Redesigning a nanobody against guanylate kinase

The target is guanylate kinase: MLRRPLAGLAAAALGRAPPDGMSGPRPVVLSGPSGAGKSTLLKRLLQEHSGIFGFSVSHTTRNPRPGEENGKDYYFVTREVMQRDIAAGDFIEHAEFSGNLYGTSKVAVQAVQAMNRICVLDVDLQGVRNIKATDLRPIYISVQPPSLHVLEQRLRQRNTETEESLVKRLAAAQADMESSKEPGLFDVVIINDSLDQAYAELKEALSEEIKKAQRTG

The starting nanobody, numbered sequentially along its chain: QVQLVESGGGSVQAGGSLRLSCAASGSTSGIIVTGWYRQAPGKQRELVAAIYPNGRTYYADFVKGRFTISRDNAKNTVYLQMNSLKPEDTAVYYCKASKPNPRGYDDFYDYWGQGTQVTVSS

Here is the predicted structure of the unmutated complex.
């Protein structure tokens, strides 16, 4: 029984691999500490530009929490399956937290790009560094509060924080803010002091990609 | 993965002092805050003090100027110096270290010590 030669796979890899997003809108990596206003800015952007953004749905090995749905919040997979797929190179980036794996699938990003939409990747700083080692070439945007003091004031004004939660969130924010100063890590750093001003900066940073996504619609 | 061992508890008369130690071992990289908590009988566990990697500190209002948290990075040990102790400070004191979820969802993995008893008599 004759096996198919590997030459067909090699020929597809040598010059016929699909573009990894180089011809359509570039993906966007959005990073920043909790409470900096990323979600609020994104909600406003989506309301103004309906249908031109997509999010990559991450994979995880943790069990779903109440109210989470497979394929919407995460693709929930077993550790065995995910480890196999990581070894096969099916993930752009992956990380481990609390004994569980998390990752961004190449297929998930490609699916958004195939719809001529801007793929939004919401990852931590290690995820940012992992993606920089790939040929994805997204736009790297950091959203930051003006200071830790302002962030603390905003979180306290919500009246939803215990002191324990606040200490942990501020510690995480301080670590993120310090690490985000690494030269060359982000293309754009947006200081969210005024929501209107921060939004205008976000729109400007994405203006070319928004145009690309709109040209087919 | 992170193991915390508290020491330095005991009995002391009001006005006295104790120094608690929390030695960390295992995979300690990525800890973004270490804190002391206490739990008196029949009460909920409460945050007493915390220290960040850059040395910034937090203190609960009820310890106001009496307690000092500090860190020795070479020993992976966090200390709580407790001065001017009051009977109300009687509790089991716990050390906690927290690592953040790398996905930034305000989720943390918390590691707890077994606790050390502090008893302050009138």
């Amino acid at each position: 029984m004759l096996r198919r030669p590997l030459a067909g796979l090699a020929a597809a890899a040598l010059g016929r691999a699909p573009p990894d997003g180089m011809s359509g809108p570039r993906p966007v990596v959005l990073s920043g500490p909790s409470g900096a206003g990323k979600s609020t800015l994104l909600k406003r952007l989506l309301q103004e530009h309906s249908g031109i953004f997509g999010f990559s749905v991450s994979h995880t090995t943790r069990n779903p929490r109440p109210g989470e749905e497979n394929g919407k919040d995460y693709y929930f997979v077993t550790r065995e399956v995910m480890q196999r797929d990581i070894a096969a190179g099916d993930f752009i980036e992956h990380a481990e937290f609390s004994g569980n794996l998390y990752g961004t699938s190449k297929v998930a990003v490609q699916a958004v790009q195939a719809m001529n939409r801007i793929c939004v990747l919401d990852v931590d700083l290690q995820g940012v560094r992992n993606i920089k080692a790939t040929d994805l070439r997204p736009i790297y945007i950091s959203v930051q509060p003006p200071s830790l003091h302002v962030l603390e004031q905003r979180l306290r004004q919500r009246n939803t924080e215990t002191e324990e939660s606040l200490v942990k969130r501020l510690a995480a924010a301080q670590a993120d803010m310090e690490s985000s100063k690494e030269p060359g890590l982000f293309d754009v750093v947006i200081i969210n002091d005024s929501l209107d001003q921060a939004y205008a900066e976000l729109k400007e940073a994405l203006s070319e990609e928004i145009k690309k996504a709109q040209r087919t619609g | 993965q992170v193991q915390l061992v508290e020491s330095g508890g005991g009995s002391v008369q009001a006005g006295g002092s104790l120094r608690l130690s929390c030695a960390a071992s295992g995979s300690t990289s990525g800890i973004i805050v270490t804190g002391w908590y206490r739990q008196a009988p029949g009460k909920q566990r409460e945050l007493v003090a915390a220290i960040y990697p850059n040395g910034r500190t937090y203190y609960a209002d009820f310890v106001k100027g009496r307690f000092t948290i500090s860190r020795d990075n070479a020993k992976n040990t966090v200390y709580l110096q407790m001065n001017s102790l009051k009977p109300e400070d009687t509790a089991v004191y716990y050390c906690k270290a927290s690592k953040p979820n790398p996905r930034g969802y305000d989720d943390f993995y918390d590691y707890w010590g077994q606790g050390t008893q502090v008893t302050v008599s009138s």

Every structure and binding effect here comes from computational prediction, not measurement.

1. What's the verdict on K99→E, N101→Y and F108→V? Unfavourable, with much weaker predicted binding. All three sit in the nanobody's CDR3 loop. In the parent (the best design so far), K99 grazes target F97, N101 rests on that same ring, and F108 lies against target K168 and A172. The variant has no reliable pose. Valine probably covers less of the target helix than phenylalanine, but the swaps can't be judged separately.

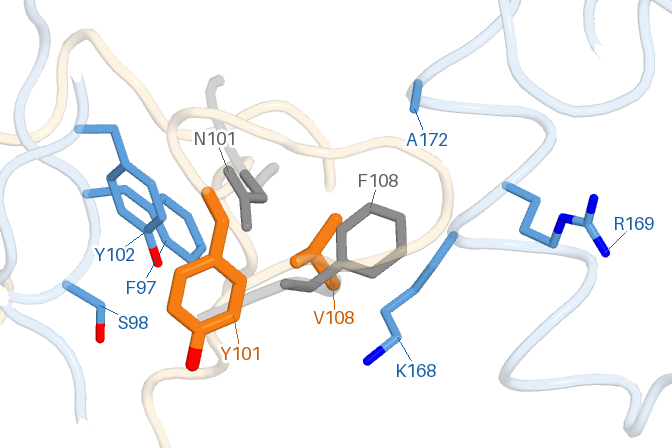
N101→Y and F108→V overlaid on the parent's pose, with old side chains gray, new ones orange and target residues, including F97, K168 and A172, blue. Each close-up shows one of several predicted models, with close polar atoms joined by dashes; a bond that most other predictions lack is treated as absent in the text.

2. Does binding drop after R56→L, Y58→H and S98→Y? Yes, it is predicted to drop. In the parent's CDR2, R56 forms a salt bridge with target E152 and Y58 leans on target E163 and V167, while CDR3's S98 meets target K168. Leucine gives up the charge and tyrosine may crowd serine's spot, though the new pose is too uncertain to tell.

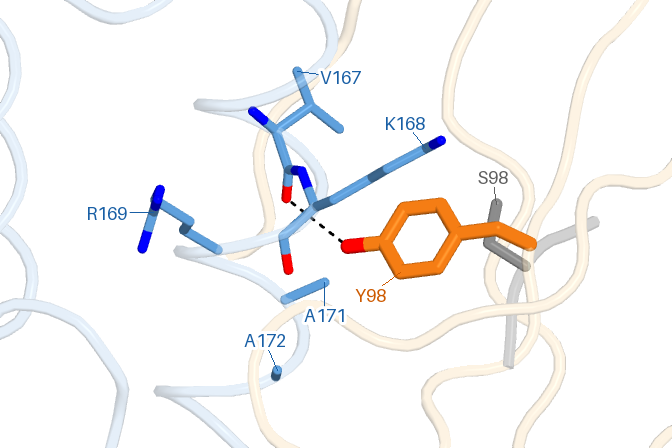
S98→Y near target V167, K168 and A171.

3. How does F108→H change affinity for the target? The prediction lowers it. The parent's phenylalanine sits against target K168 and A172, and the variant can't be placed with confidence. Lysine's carbon stem and alanine's methyl make a greasy patch, which probably suits a polar histidine less well.

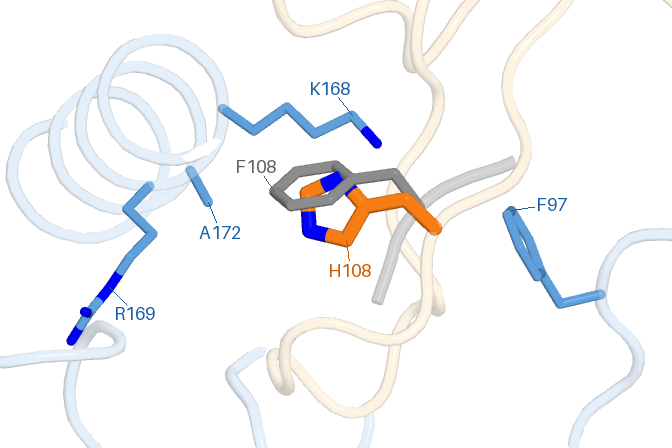
F108→H among target F97, K168, R169 and A172.

4. Does V33→A sacrifice binding strength? Yes, modelled strength falls. This CDR1 valine touches target A171 in the parent. No dependable pose emerges for alanine, but removing two methyl groups plausibly leaves a gap against the helix.

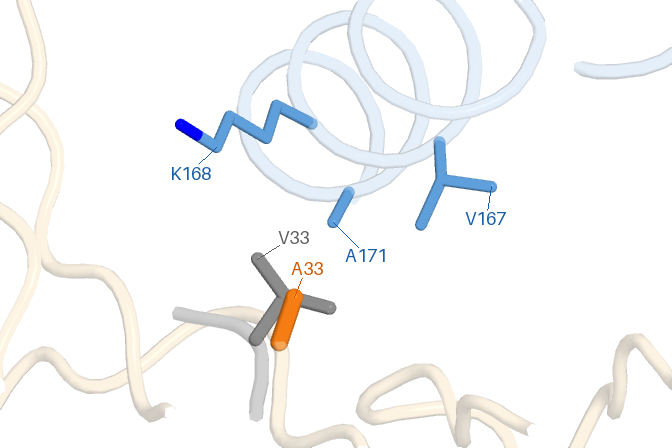
V33→A beside target V167, K168 and A171.

5. What's the verdict on Y52→G, Y105→M and Y109→P? Strongly unfavourable for predicted binding. The parent's Y52, in CDR2, covers target V167. In CDR3, Y105 skims target D122 and Y109 rests on target F97 and S98. The variant's placement is unclear, but it loses three aromatic rings, and glycine and proline could also reshape their loops.

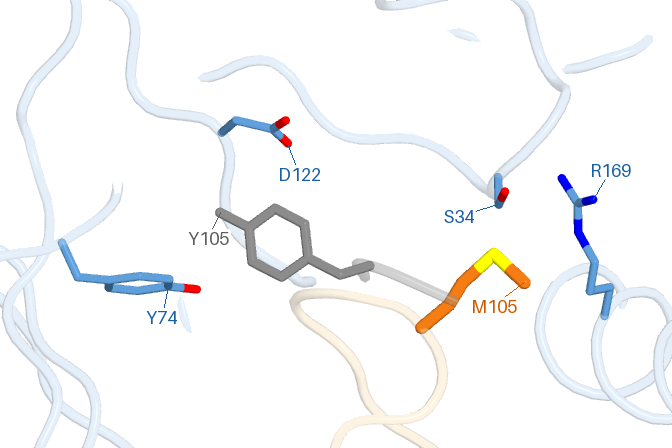
Y105→M overlaid on the parent's pose, near target S34, Y74, D122 and R169.

6. Does binding go down with A50→F and Y52→W? Yes, computed binding goes down. Both CDR2 positions face target V167, with A50 just reaching it and Y52 pressed against it. Two larger side chains may be too much for this space, although there is no trustworthy pose to confirm it.

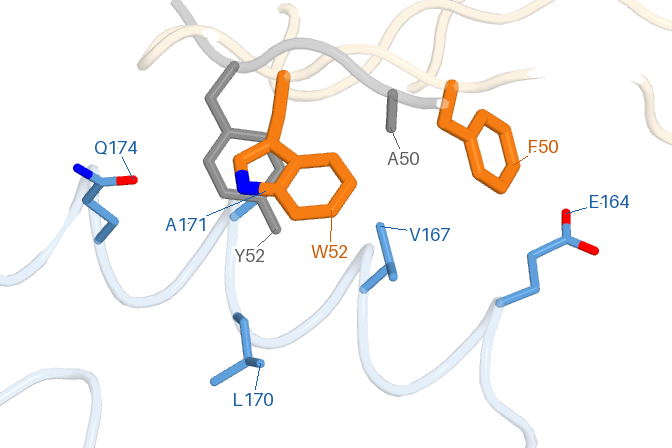
A50→F and Y52→W near target V167, L170 and A171.

7. How do Y52→F and K99→E change affinity? They are predicted to raise it, and this variant becomes the parent. Where Y52 meets only target V167, F52 also reaches L170 and A171, suggesting that a ring without the hydroxyl fits this nonpolar patch better. E99 settles onto target F97, which K99 only grazes, and binder R103 gains a backbone hydrogen bond to target D124. Either swap could be responsible. K99→E also appears in round 1, so a losing combination doesn't condemn all its members.

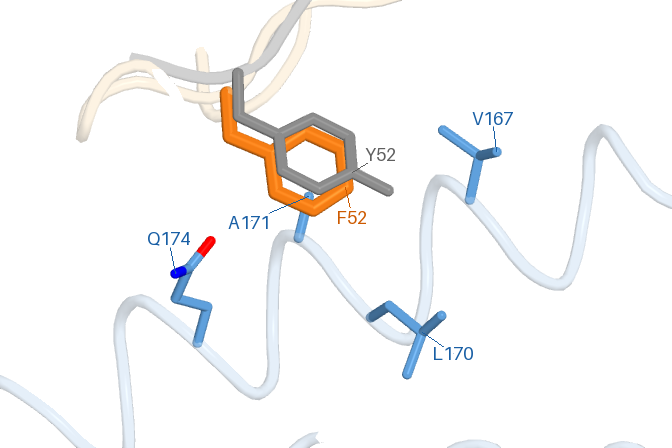
Y52→F beside target V167, L170, A171 and Q174.

8. Do S98→V, D106→Y and Y109→F sacrifice binding strength? Yes, predicted strength is lost. In CDR3, V98 and F109 keep their predecessors' partners. Y106 retains aspartate's hydrogen bond to target S34 and adds one to R158, while binder Y105 gains one to target K38. However, the salt bridge from position 106 to target R169 disappears, and it may be worth more than the added hydrogen bonds.

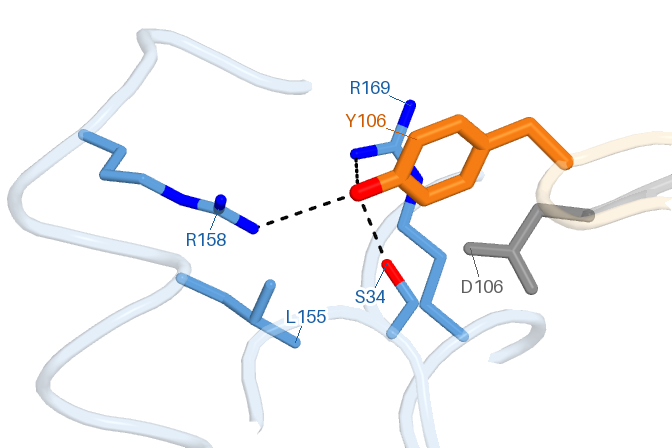
D106→Y with target S34, R158 and R169.

9. What's the verdict on G30→R, Y105→S and D107→E? Favourable: predicted binding improves, and all three carry forward. In CDR1, R30 makes a salt bridge to target D124 where glycine has no steady partner. The longer E107 keeps the salt bridge to target R65 and shifts its packing from R65 to F97. Position 105 has no lasting contact either way. Nearby, binder P102 trades target Q126 for A95 and Y102, while binder N101 lets go of that tyrosine. The new charge pair is a plausible cause, but it isn't tested alone.

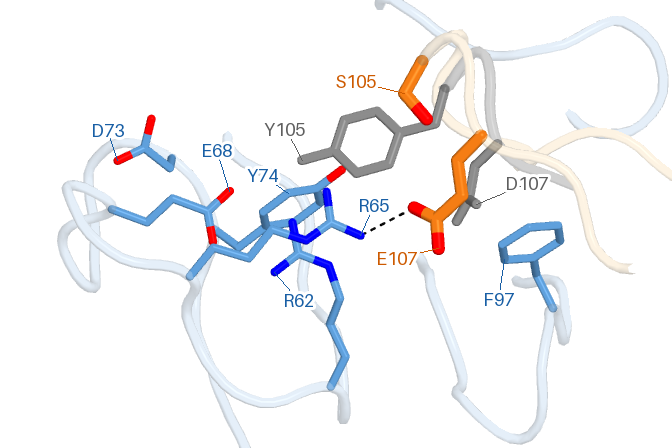
Y105→S and D107→E near target R65, Y74 and F97.

10. Does binding fall after P53→T, G104→S and F108→D? Yes, it falls sharply in the prediction. Positions 53 and 104 make no steady contact before or after. The parent's F108 lies across target K168, R169 and A172, whereas D108 only brushes F97 and K168. Binder E107 gains contacts, but V33 and P102 lose some. As in round 3, this spot seems to prefer a hydrophobic ring, despite the positive charges nearby.

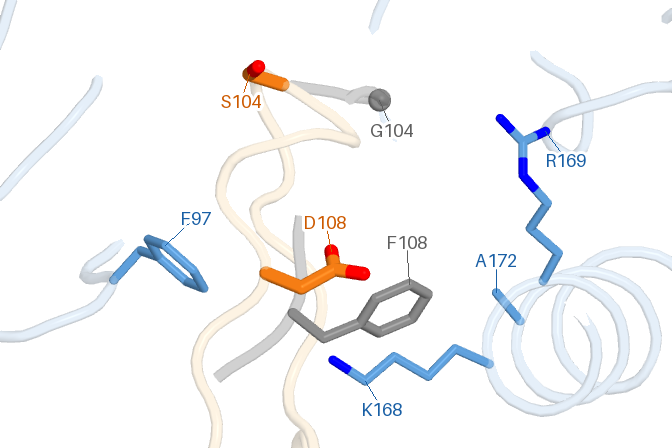
F108→D and G104→S, with target F97, K168, R169 and A172.

11. How do R30→K, R103→L and E107→W change affinity? They are expected to lower it greatly. Each parent residue makes a salt bridge, to target D124, E93 and R65 respectively. R103 also hydrogen-bonds to target S58 and nestles against Y74, Y102 and G103. The variant finds no convincing pose, perhaps because only the lysine keeps its charge.

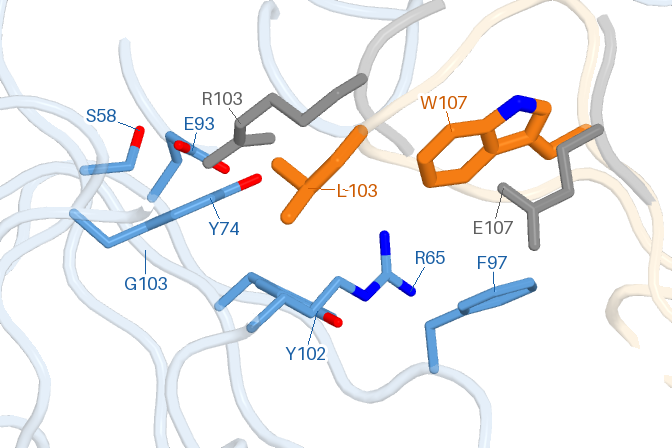
R103→L and E107→W near target S58, R65, E93 and F97.

12. Does G104→N sacrifice binding strength? No, predicted strength improves, making this the new parent. Neither glycine nor asparagine holds a steady target contact, so direct contacts don't explain the gain. The neighbouring binder R103 does add a hydrogen bond to target T104. Replacing a flexible glycine may steady CDR3 and help position that arginine.

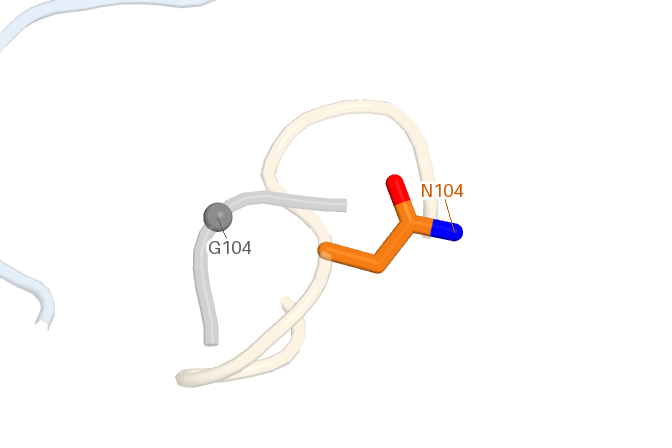
G104→N, with no target residue close enough to draw.

13. What's the verdict on F108→K and Y109→S? Unfavourable, with far weaker modelled binding. In the parent, these adjacent rings cover two surfaces: F108 the target helix at K168, R169 and A172, and Y109 the target loop at F97 and S98. The new pose is uncertain, but serine probably loses packing, and lysine would bring a positive charge toward two others.

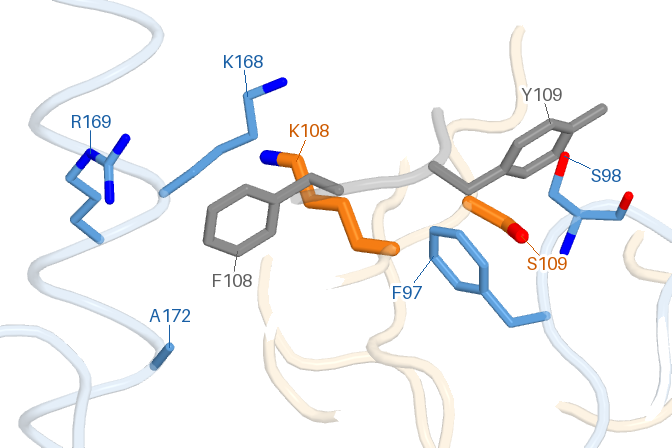
F108→K and Y109→S overlaid on the parent's pose, near target F97, S98, K168 and R169.

14. Does binding weaken with R56→Y, P102→K and D106→E? Yes, it is predicted to weaken greatly. R56 is by now only in glancing contact, as is Y56. P102 fits against target A95, F97, Y102 and D124, while K102 reaches only Q126. E106 keeps the hydrogen bond to target S34 and the salt bridge to R169, but no longer packs against that arginine. Binder R30 also loses its bridge to target D124. Giving up proline's compact, rigid ring is a likely contributor.

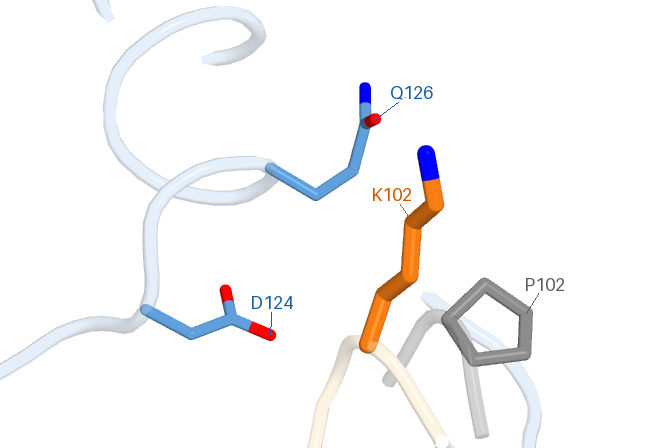
P102→K near target D124 and Q126, with the parent overlaid on the new pose.

15. How do R30→M, V33→D and S98→T change affinity? Computed affinity drops steeply. M30 loses arginine's salt bridge to target D124 and its contact with Q126. D33 keeps target A171 but loses K168, while T98 touches that lysine just as serine does. The missing charge pair and a carboxylate against a nonpolar surface could both hurt.

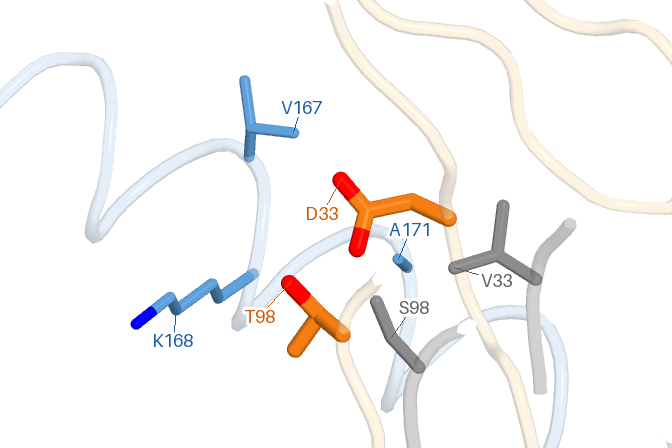
V33→D and S98→T beside target V167, K168 and A171.

16. Do F52→L, R103→G and F108→Y sacrifice binding strength? Yes, a great deal of predicted strength goes, and no pose is reliable. The parent's F52 spans target V167, L170, A171 and Q174, and F108 lies on the same helix. Leucine offers less surface and tyrosine adds a polar hydroxyl. Glycine may cost most, since it deletes the side chain that pairs with target E93.

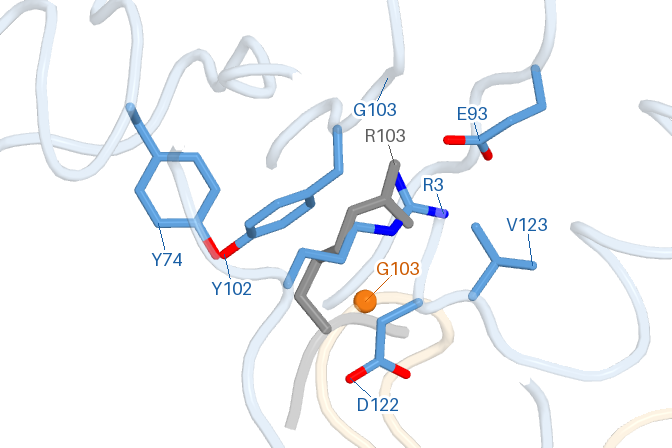
R103→G near target Y74, E93, Y102 and G103.

17. What's the verdict on I32→M and D110→Y? Very unfavourable for expected binding. The parent's I32, in CDR1, only skims target K168, A171 and A172. D110, in CDR3, forms a salt bridge with target K168 while sitting near the like-charged E164. Tyrosine would remove both attraction and repulsion. The bridge may matter more, but with two swaps and an unresolved pose, that remains a guess.

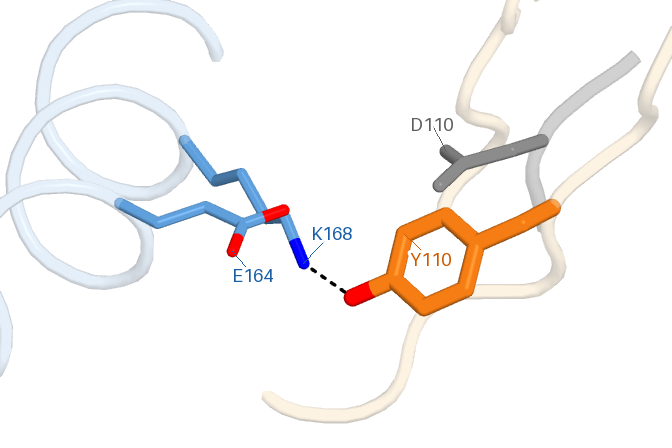
D110→Y beside target E164 and K168.

18. Does binding go down after R103→W? Yes, predicted binding declines, and the parent stays. Tryptophan hydrogen-bonds to target E93 and lies along E93, H94, A95, Y102 and G103. It lacks arginine's salt bridge to E93 and hydrogen bonds to target S58 and T104, and binder R30 loses its bridge to target D124. Broad packing apparently can't replace that polar network.

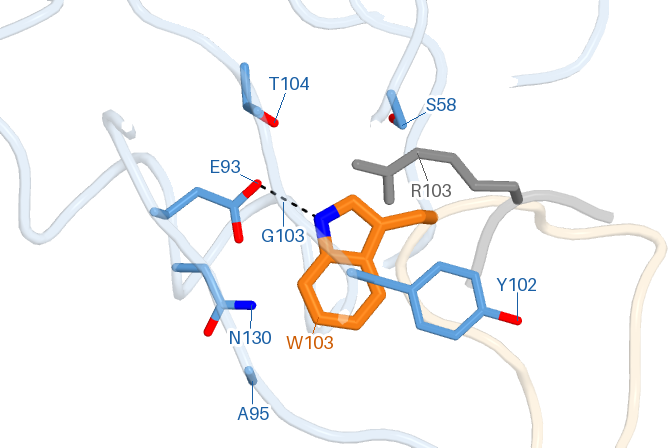
R103→W among target S58, E93, A95, Y102 and T104.

The best design overall comes from round 12. It carries G30→R, Y52→F, K99→E, G104→N, Y105→S and D107→E, and is predicted to bind far better than the start, with a confidently modelled interface.

Its sequence is: QVQLVESGGGSVQAGGSLRLSCAASGSTSRIIVTGWYRQAPGKQRELVAAIFPNGRTYYADFVKGRFTISRDNAKNTVYLQMNSLKPEDTAVYYCKASEPNPRNSDEFYDYWGQGTQVTVSS

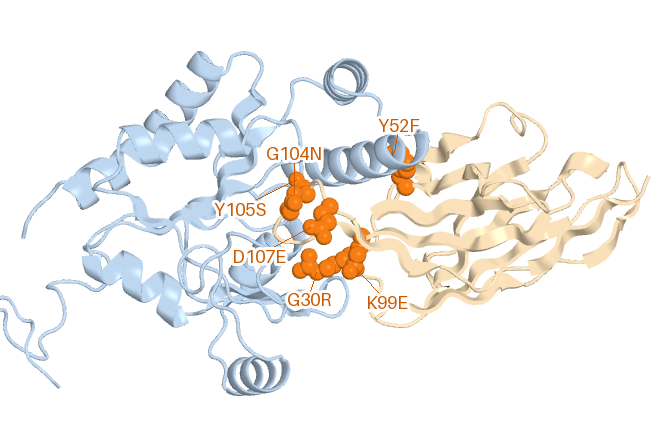
The final complex, with the target pale blue, the binder pale orange and side chains that differ from the start as orange spheres.

So what does this target want? Along its helix from V167 to Q174, the predictions favour well-fitted hydrophobic side chains on the binder: valine at 33 and phenylalanine at 52 and 108. Around target F97, they favour keeping binder P102 and Y109.

They also favour matched charges, with binder R103 facing target E93, and likewise R30 facing D124, D106 facing R169, E107 facing R65 and D110 facing K168. Asparagine is preferred to glycine at binder position 104, even without a direct contact. Single swaps support V33, R103, N104 and F108, while the other preferences are inferred from combinations.

The predictions argue against shrinking V33, putting polar or charged groups at 108, enlarging 50 and 52 together, and trading salt bridges for aromatic bulk, even when the larger residue makes new contacts.